# Interface mutations in a nanobody designed against a RidA family protein

The target was a RidA family protein from Burkholderiales: MNLTDNQLPFSKIRSTNGLVFLSGELPIPDAGPIPDGIAPQTNLTLERIDASLRTVGLSLADVVQVTVHLARAEDFAEFNATYRKHFQTPYPTRTTVVAQLLVPGARIEITVTAAARLETEAMSDAR

The starting nanobody, numbered sequentially along its chain, was: QLQLVESGGGLVQAGGSLRLSCTASGGADLMGWFRQGPGKEREFVASIIWGDGIPYYVDSVKGRFTISRDNAKNTLYLQMNSLKSEDTAVYYCAAEAWGYPDSRHHWGKGTRVTVSS

Predicted complex (target, then binder):
């Protein structure tokens, strides 16, 4: 079966020097429309990021850097309260700004960088 | 939709080896293996970030399993050595193929690995 994928000039995930970089993630569910409201969109976006990280043996706990693009400044407080529930100390570094997002209905896009947990013997042996 | 076809499962005695293969019908950014043992939830085994070739393993298989790829054939391999009875499971190939703004996880039908003691 010949399936045509959209082949855009960027990768979903790249890794180098113990760091894992993900493309920006959006609150797009497997089925149905983008959820209404910044809180459910924040939850879904972070859940999708976590799912991708788990396919490389990591989780949100391994995230060290976050960039957040919000569509509306008014969403910051509710976004932040929701976001807090997904992380523990020490928190990742974070930039949060307002930007016009390209996907209609999306109020948030999140980009993360994660660090592989260095178990020195395991990392050396895997190389 | 991206299709994933696994092969290489079978019955093997403890201490033995098997090699699993998974061929993808198109490109993927990430491919890996998950397994589901009797009465257990599906768990991560190993993966490789396709563009970089960097592998990742769950701790219980480190040193025993090796994941590799043949980029030209869109084929993923899992070499399983020193097999133990707890490795008994259906092994599923998984891939994430990029299709902005959405990416989808794709799963194969699985290949059974049974390790007898």

All structures and statements about binding here came from computation, not from experiment.

## The target's strand at residues 13–16 and the adjoining loop

The first design carried Ile49Leu, which was predicted to weaken binding. In the starting nanobody, Ile49 lay against Ile13, Arg14 and Ser15 of a target strand and Val56 of a target helix. The leucine variant could not be placed reliably on the target. Since the two side chains are equally large and both hydrophobic, the site probably favored the branching of isoleucine.

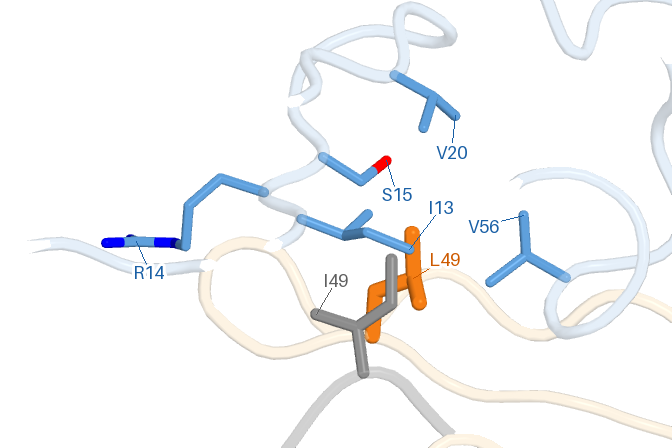
Ile49Leu is shown with the old side chain in gray, the new one in orange, and target Ile13, Arg14, Ser15 and Val56 in blue. Each close-up shows one of several predicted models, with close polar atoms joined by dashes; the text goes by what most predictions agree on, which may be fewer bonds.

With Ile49Met, the modelled interaction also became weaker. No dependable pose emerged, so the methionine's contacts were unknown. A longer, more flexible side chain may have been a poor substitute for compact isoleucine between strand and helix, and Ile49 was retained.

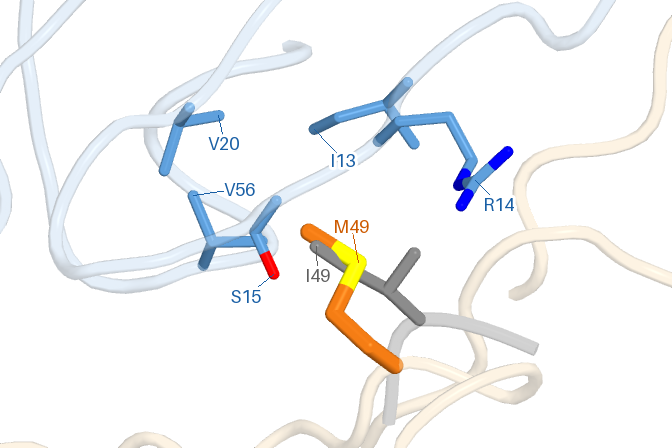
Ile49Met is shown among target Ile13, Arg14, Ser15, Val20 and Val56.

Trp98Leu, in the nanobody's third complementarity-determining region (CDR3), left predicted binding about the same. Tryptophan had touched target Phe10, Lys12 and Ser23, whereas leucine met Leu8, Phe10, Ser11 and Lys12 in the loop preceding the strand. Binder Tyr100 and Pro101 lost their respective contacts with target Phe10 and Val103. The large indole ring appeared dispensable, but the mutation was not kept.

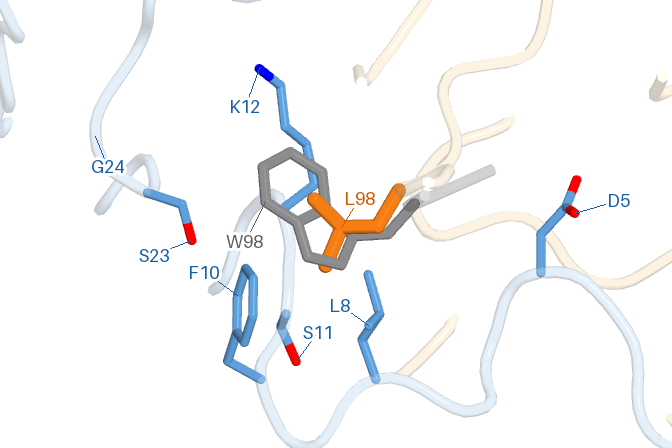
Trp98Leu appears beside target Leu8, Phe10, Ser11, Lys12 and Ser23.

Ile54Val, in CDR2, made no appreciable difference to the modelled interaction. Both side chains only grazed target Ser15, so the deleted methyl group had probably contributed little. The starting nanobody remained the parent sequence, the best design so far and the basis for the next.

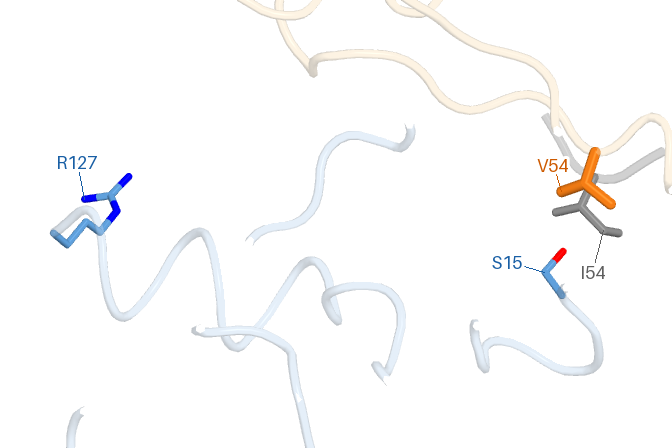
Ile54Val is drawn with target Ser15 and Arg127.

The Asp52Thr design was expected to be a much weaker binder. Asp52 of CDR2 had rested against target Arg14, formed a salt bridge with it and hydrogen-bonded to the backbone of target Ser15. The variant had no trustworthy pose. Threonine can form hydrogen bonds but carries no charge, which suggested that the carboxylate helped anchor CDR2 to the strand.

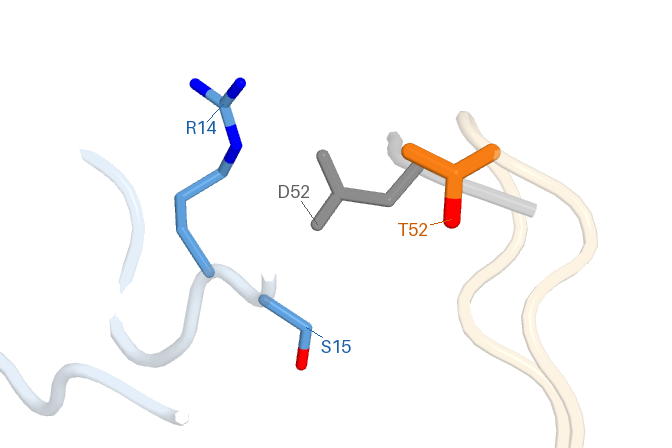
Asp52Thr is shown next to target Arg14 and Ser15.

Asp52Leu/Ile54Pro/Tyr56Leu gave a poorer predicted binder than the parent sequence. It removed both the carboxylate that paired with target Arg14 and the tyrosine that hydrogen-bonded to target Ser15 and leaned on Val56. Proline may also have constrained the CDR2 backbone. The resulting complex was too uncertain to interpret, and the loss could not be assigned to any one mutation.

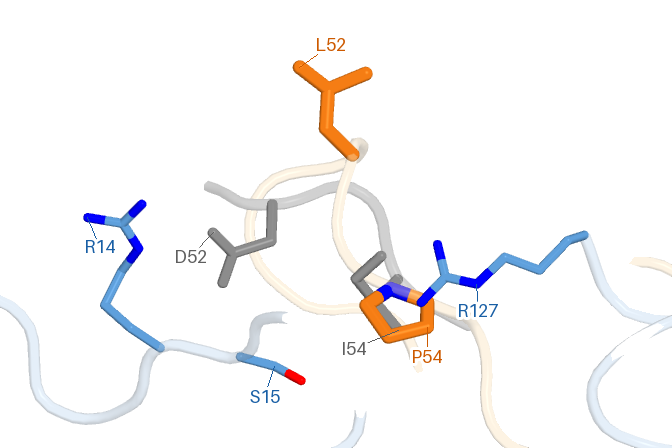
Asp52Leu/Ile54Pro is overlaid on the earlier design's pose, with target Arg14, Ser15 and Arg127.

## The target helix and the neighbouring strand

Glu96Asp, near the start of CDR3, was predicted to weaken binding. The glutamate had lain against target Lys12 and hydrogen-bonded to Ser52 of the target helix. Aspartate kept the charge but was one methylene shorter, so it may have lacked the reach or nonpolar surface for this site. No reliable pose was available to check that inference.

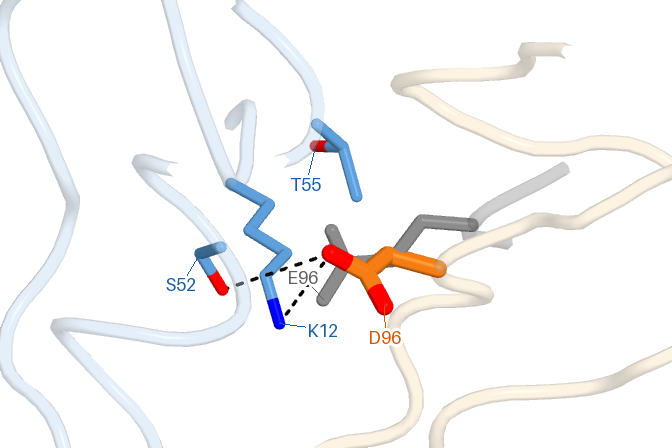
Glu96Asp is drawn with target Lys12, Ser52 and Thr55.

With Asp102Ser, further along CDR3, the modelled interaction became stronger. Aspartate had formed a salt bridge with Arg48 of the target helix and touched target Ile28. Serine kept the Ile28 contact and hydrogen-bonded to both Arg48 and target Glu25. A neutral hydroxyl plausibly suited a site flanked by opposite charges, even though binder Glu96 now lay near the like charge of Glu25. This design became the parent sequence.

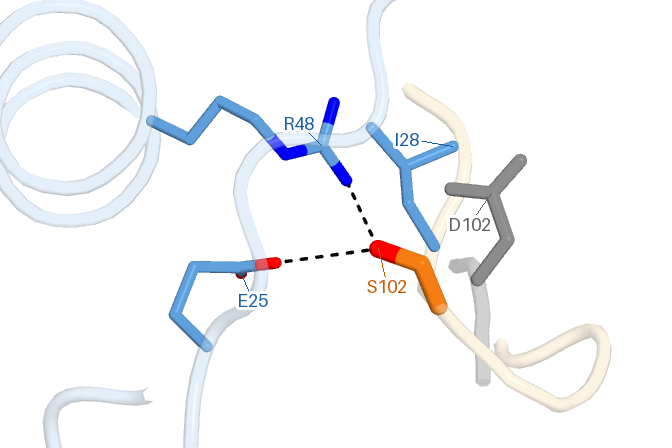
Asp102Ser is shown with target Glu25, Ile28 and Arg48.

Adding Ile54Thr/Glu96Arg/Arg104Lys produced a far poorer predicted binder. In the parent sequence, Ile54 touched target Ser15, Glu96 formed a salt bridge with target Lys12 and a hydrogen bond with target Ser52, and Arg104 sat near the similarly charged target Arg48. The variant's position on the target was unresolved. Repulsion between the new Arg96 and Lys12 was a plausible cause, but that mutation was never tested alone.

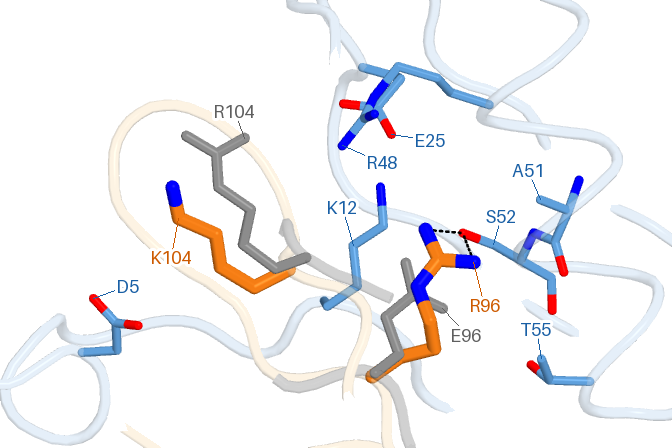
Glu96Arg/Arg104Lys appears with target Lys12, Glu25, Arg48, Ser52 and Thr55.

Ile54Ser left the modelled interaction essentially unchanged. Serine replaced packing against target Ser15 with a hydrogen bond to it, while binder Leu30 and Asp52 lost their packing against target Val56 and Arg14, respectively. These changes may have cancelled out, and Ile54 stayed.

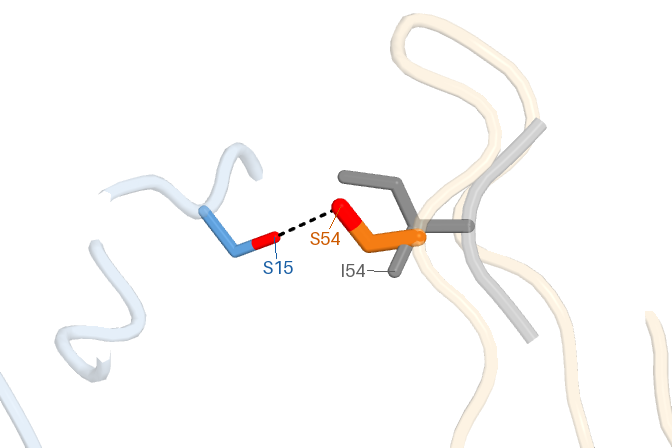
Ile54Ser is shown beside target Ser15.

## CDR3 and the target's N-terminal region

Ala97Glu was predicted neither to strengthen nor to weaken binding. Neither residue made a persistent contact with the target, which probably explained why the added charge was tolerated. Elsewhere, binder Asp29 and Trp98 gained hydrogen bonds to the target backbone at Lys12 and Phe10, while binder Lys62 lost a salt bridge with target Glu119. The parent sequence was unchanged.

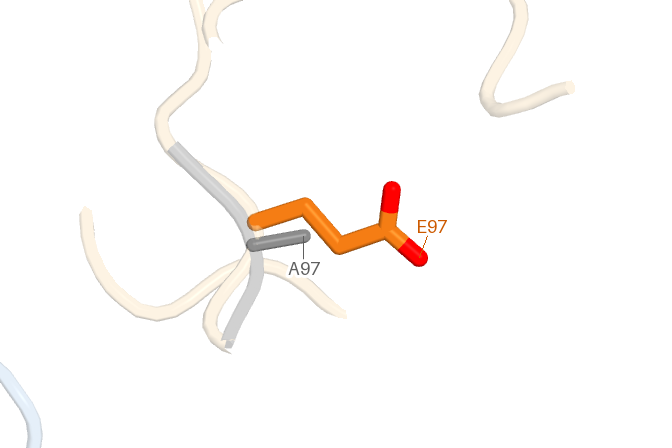
Ala97Glu is shown with no target residue near enough to be drawn.

The Pro55Lys/Ala97Glu/Trp98Gly design was expected to be a stronger binder. Positions 55 and 97 had no lasting target contact before or after, and Gly98 merely brushed target Lys12, where tryptophan had lain against both Phe10 and Lys12. Binder Asp29 gained a hydrogen bond to the Lys12 backbone, and binder Glu96 was no longer close to target Glu25. Both changes had also accompanied Ala97Glu alone, however, so the contacts did not explain the gain. Removing a proline or introducing a glycine might have let the backbone settle differently. All three mutations entered the parent sequence.

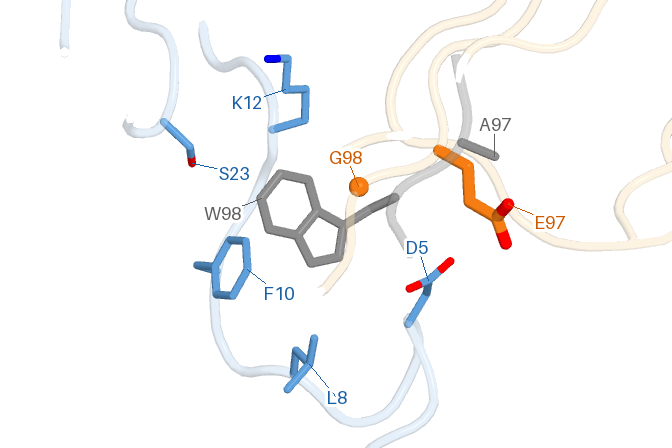
Ala97Glu/Trp98Gly is drawn with target Leu8, Phe10, Lys12 and Ser23.

Tyr100Arg gave a comparable predicted binder and was not carried forward. Tyrosine had rested on target Leu8, whereas arginine hydrogen-bonded to the backbone of target Asp5. Binder Gly99 gained main-chain hydrogen bonds with target Leu8 and Phe10, but binder Pro101 and Ser103 lost their packing against target Ile28 and Lys12. The loop seemed to have exchanged one set of contacts for another of similar value.

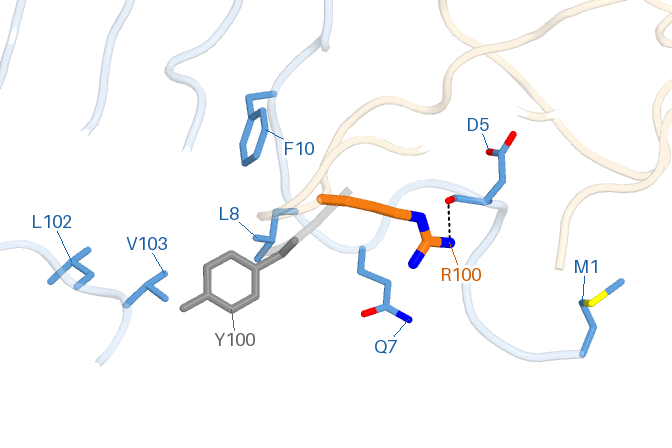
Tyr100Arg appears with target residues including Asp5, Leu8 and Phe10.

## CDR3 between the target's helix and loops

Glu96Ile was predicted to strengthen binding greatly. In the parent sequence, glutamate touched and hydrogen-bonded to target Ser52, whereas isoleucine fitted against target Lys12, Ser52 and Thr55. Binder His105 now supplied a hydrogen bond to that serine, and binder Ile49 and Asp52 gained packing along the target strand, although binder Ser103 lost a hydrogen bond to Lys12. Lysine and threonine offer nonpolar carbon as well as polar groups, and a branched hydrophobic residue probably covered it without the cost of burying a charge. The design became the new parent sequence.

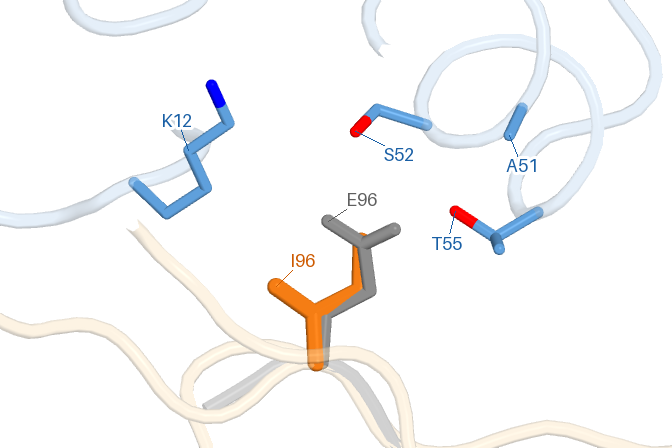
Glu96Ile is shown among target Lys12, Ala51, Ser52 and Thr55.

Gly99Asp made the modelled interaction weaker. Glycine had lightly touched target Phe10, and aspartate found no consistent partner. Binder Pro101 gained contact with target Val103 and binder Ser103 a hydrogen bond to target Glu25, so the contacts did not readily account for the loss. The loop may have needed the backbone freedom of glycine, which was retained.

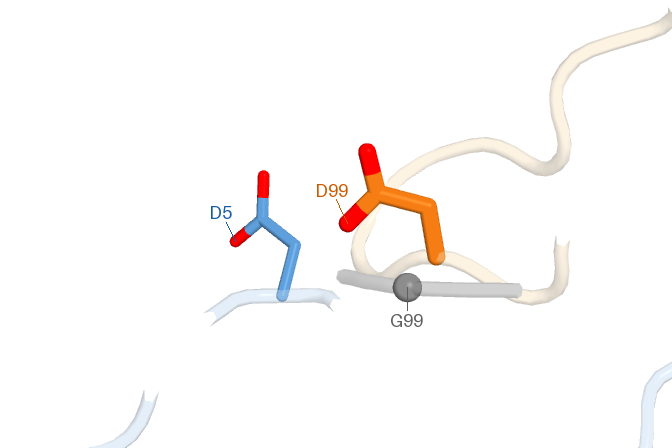
Gly99Asp is drawn with target Asp5.

After Pro101Gly, predicted binding stayed much the same. Proline had sat against target Ile28, while glycine only skimmed target Gly24, Glu25 and Leu26. New hydrogen bonds between binder Ser103 and target Glu25 may have offset the lost packing. The mutation was not adopted.

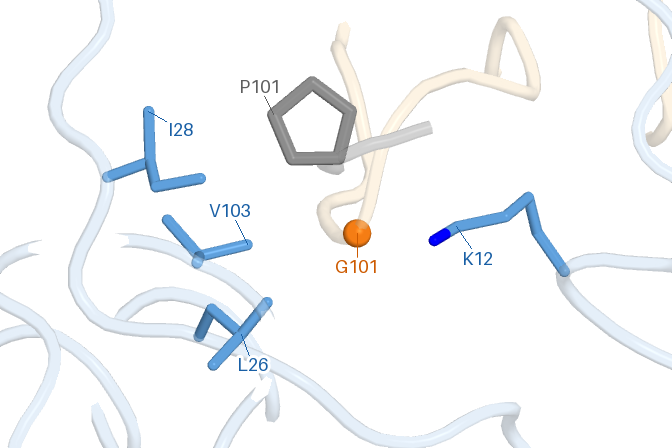
Pro101Gly appears with target Lys12, Leu26, Ile28 and Val103.

The Ser103Arg design was expected to be a far weaker binder. Serine had lain against target Lys12, and its backbone had hydrogen-bonded to target Arg48. The variant could not be positioned with confidence, but a bulky cation between two positive residues would probably have caused both crowding and repulsion. Ser103 was kept.

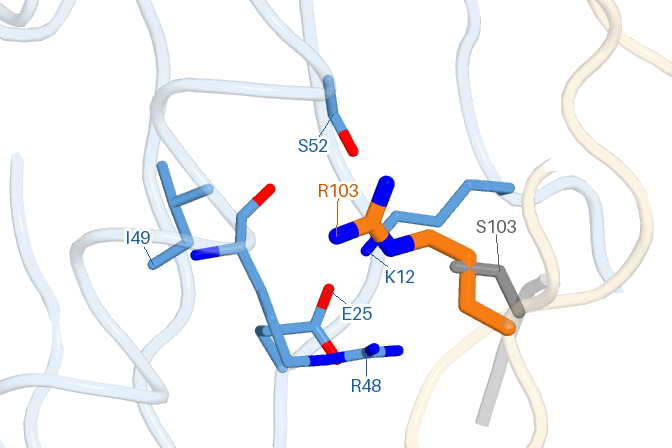
Ser103Arg is overlaid on the earlier design's pose, with target Lys12, Glu25, Arg48 and Ser52.

## The interface as a whole

The best design carried Pro55Lys/Glu96Ile/Ala97Glu/Trp98Gly/Asp102Ser. Its interface was modelled with confidence, and it was expected to be a much stronger binder than the starting nanobody.

Its sequence was: QLQLVESGGGLVQAGGSLRLSCTASGGADLMGWFRQGPGKEREFVASIIWGDGIKYYVDSVKGRFTISRDNAKNTLYLQMNSLKSEDTAVYYCAAIEGGYPSSRHHWGKGTRVTVSS

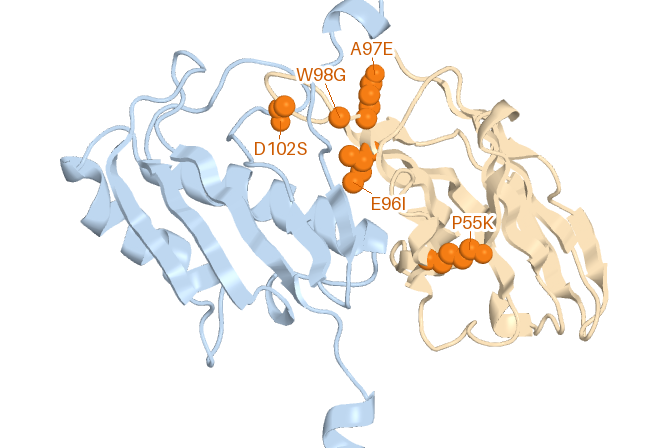
The whole final complex is shown with the target in pale blue, the binder in pale orange and the side chains that differ from the start as orange spheres.

The predictions favored a binder that engaged the target's strand and helix together. Along the strand, they preferred isoleucine at binder position 49 and aspartate at 52, paired with target Arg14. At the helix, they preferred hydrophobic isoleucine at binder position 96 and small, neutral serines at 102 and 103, beside target Arg48. Binder Leu30, Phe34, Phe44, Ser47 and Tyr56 covered the helix around target Thr55 and Val56, although none was mutated individually.

Binder positions 54, 97, 98, 100 and 101 each accepted substitution with little predicted effect, and position 98 did not need an aromatic ring. The predictions disfavored leucine or methionine at 49, loss of the carboxylate at 52, and aspartate at 96 or 99. They also argued against arginine near target Lys12 and Arg48, directly at binder position 103 and more tentatively at 96.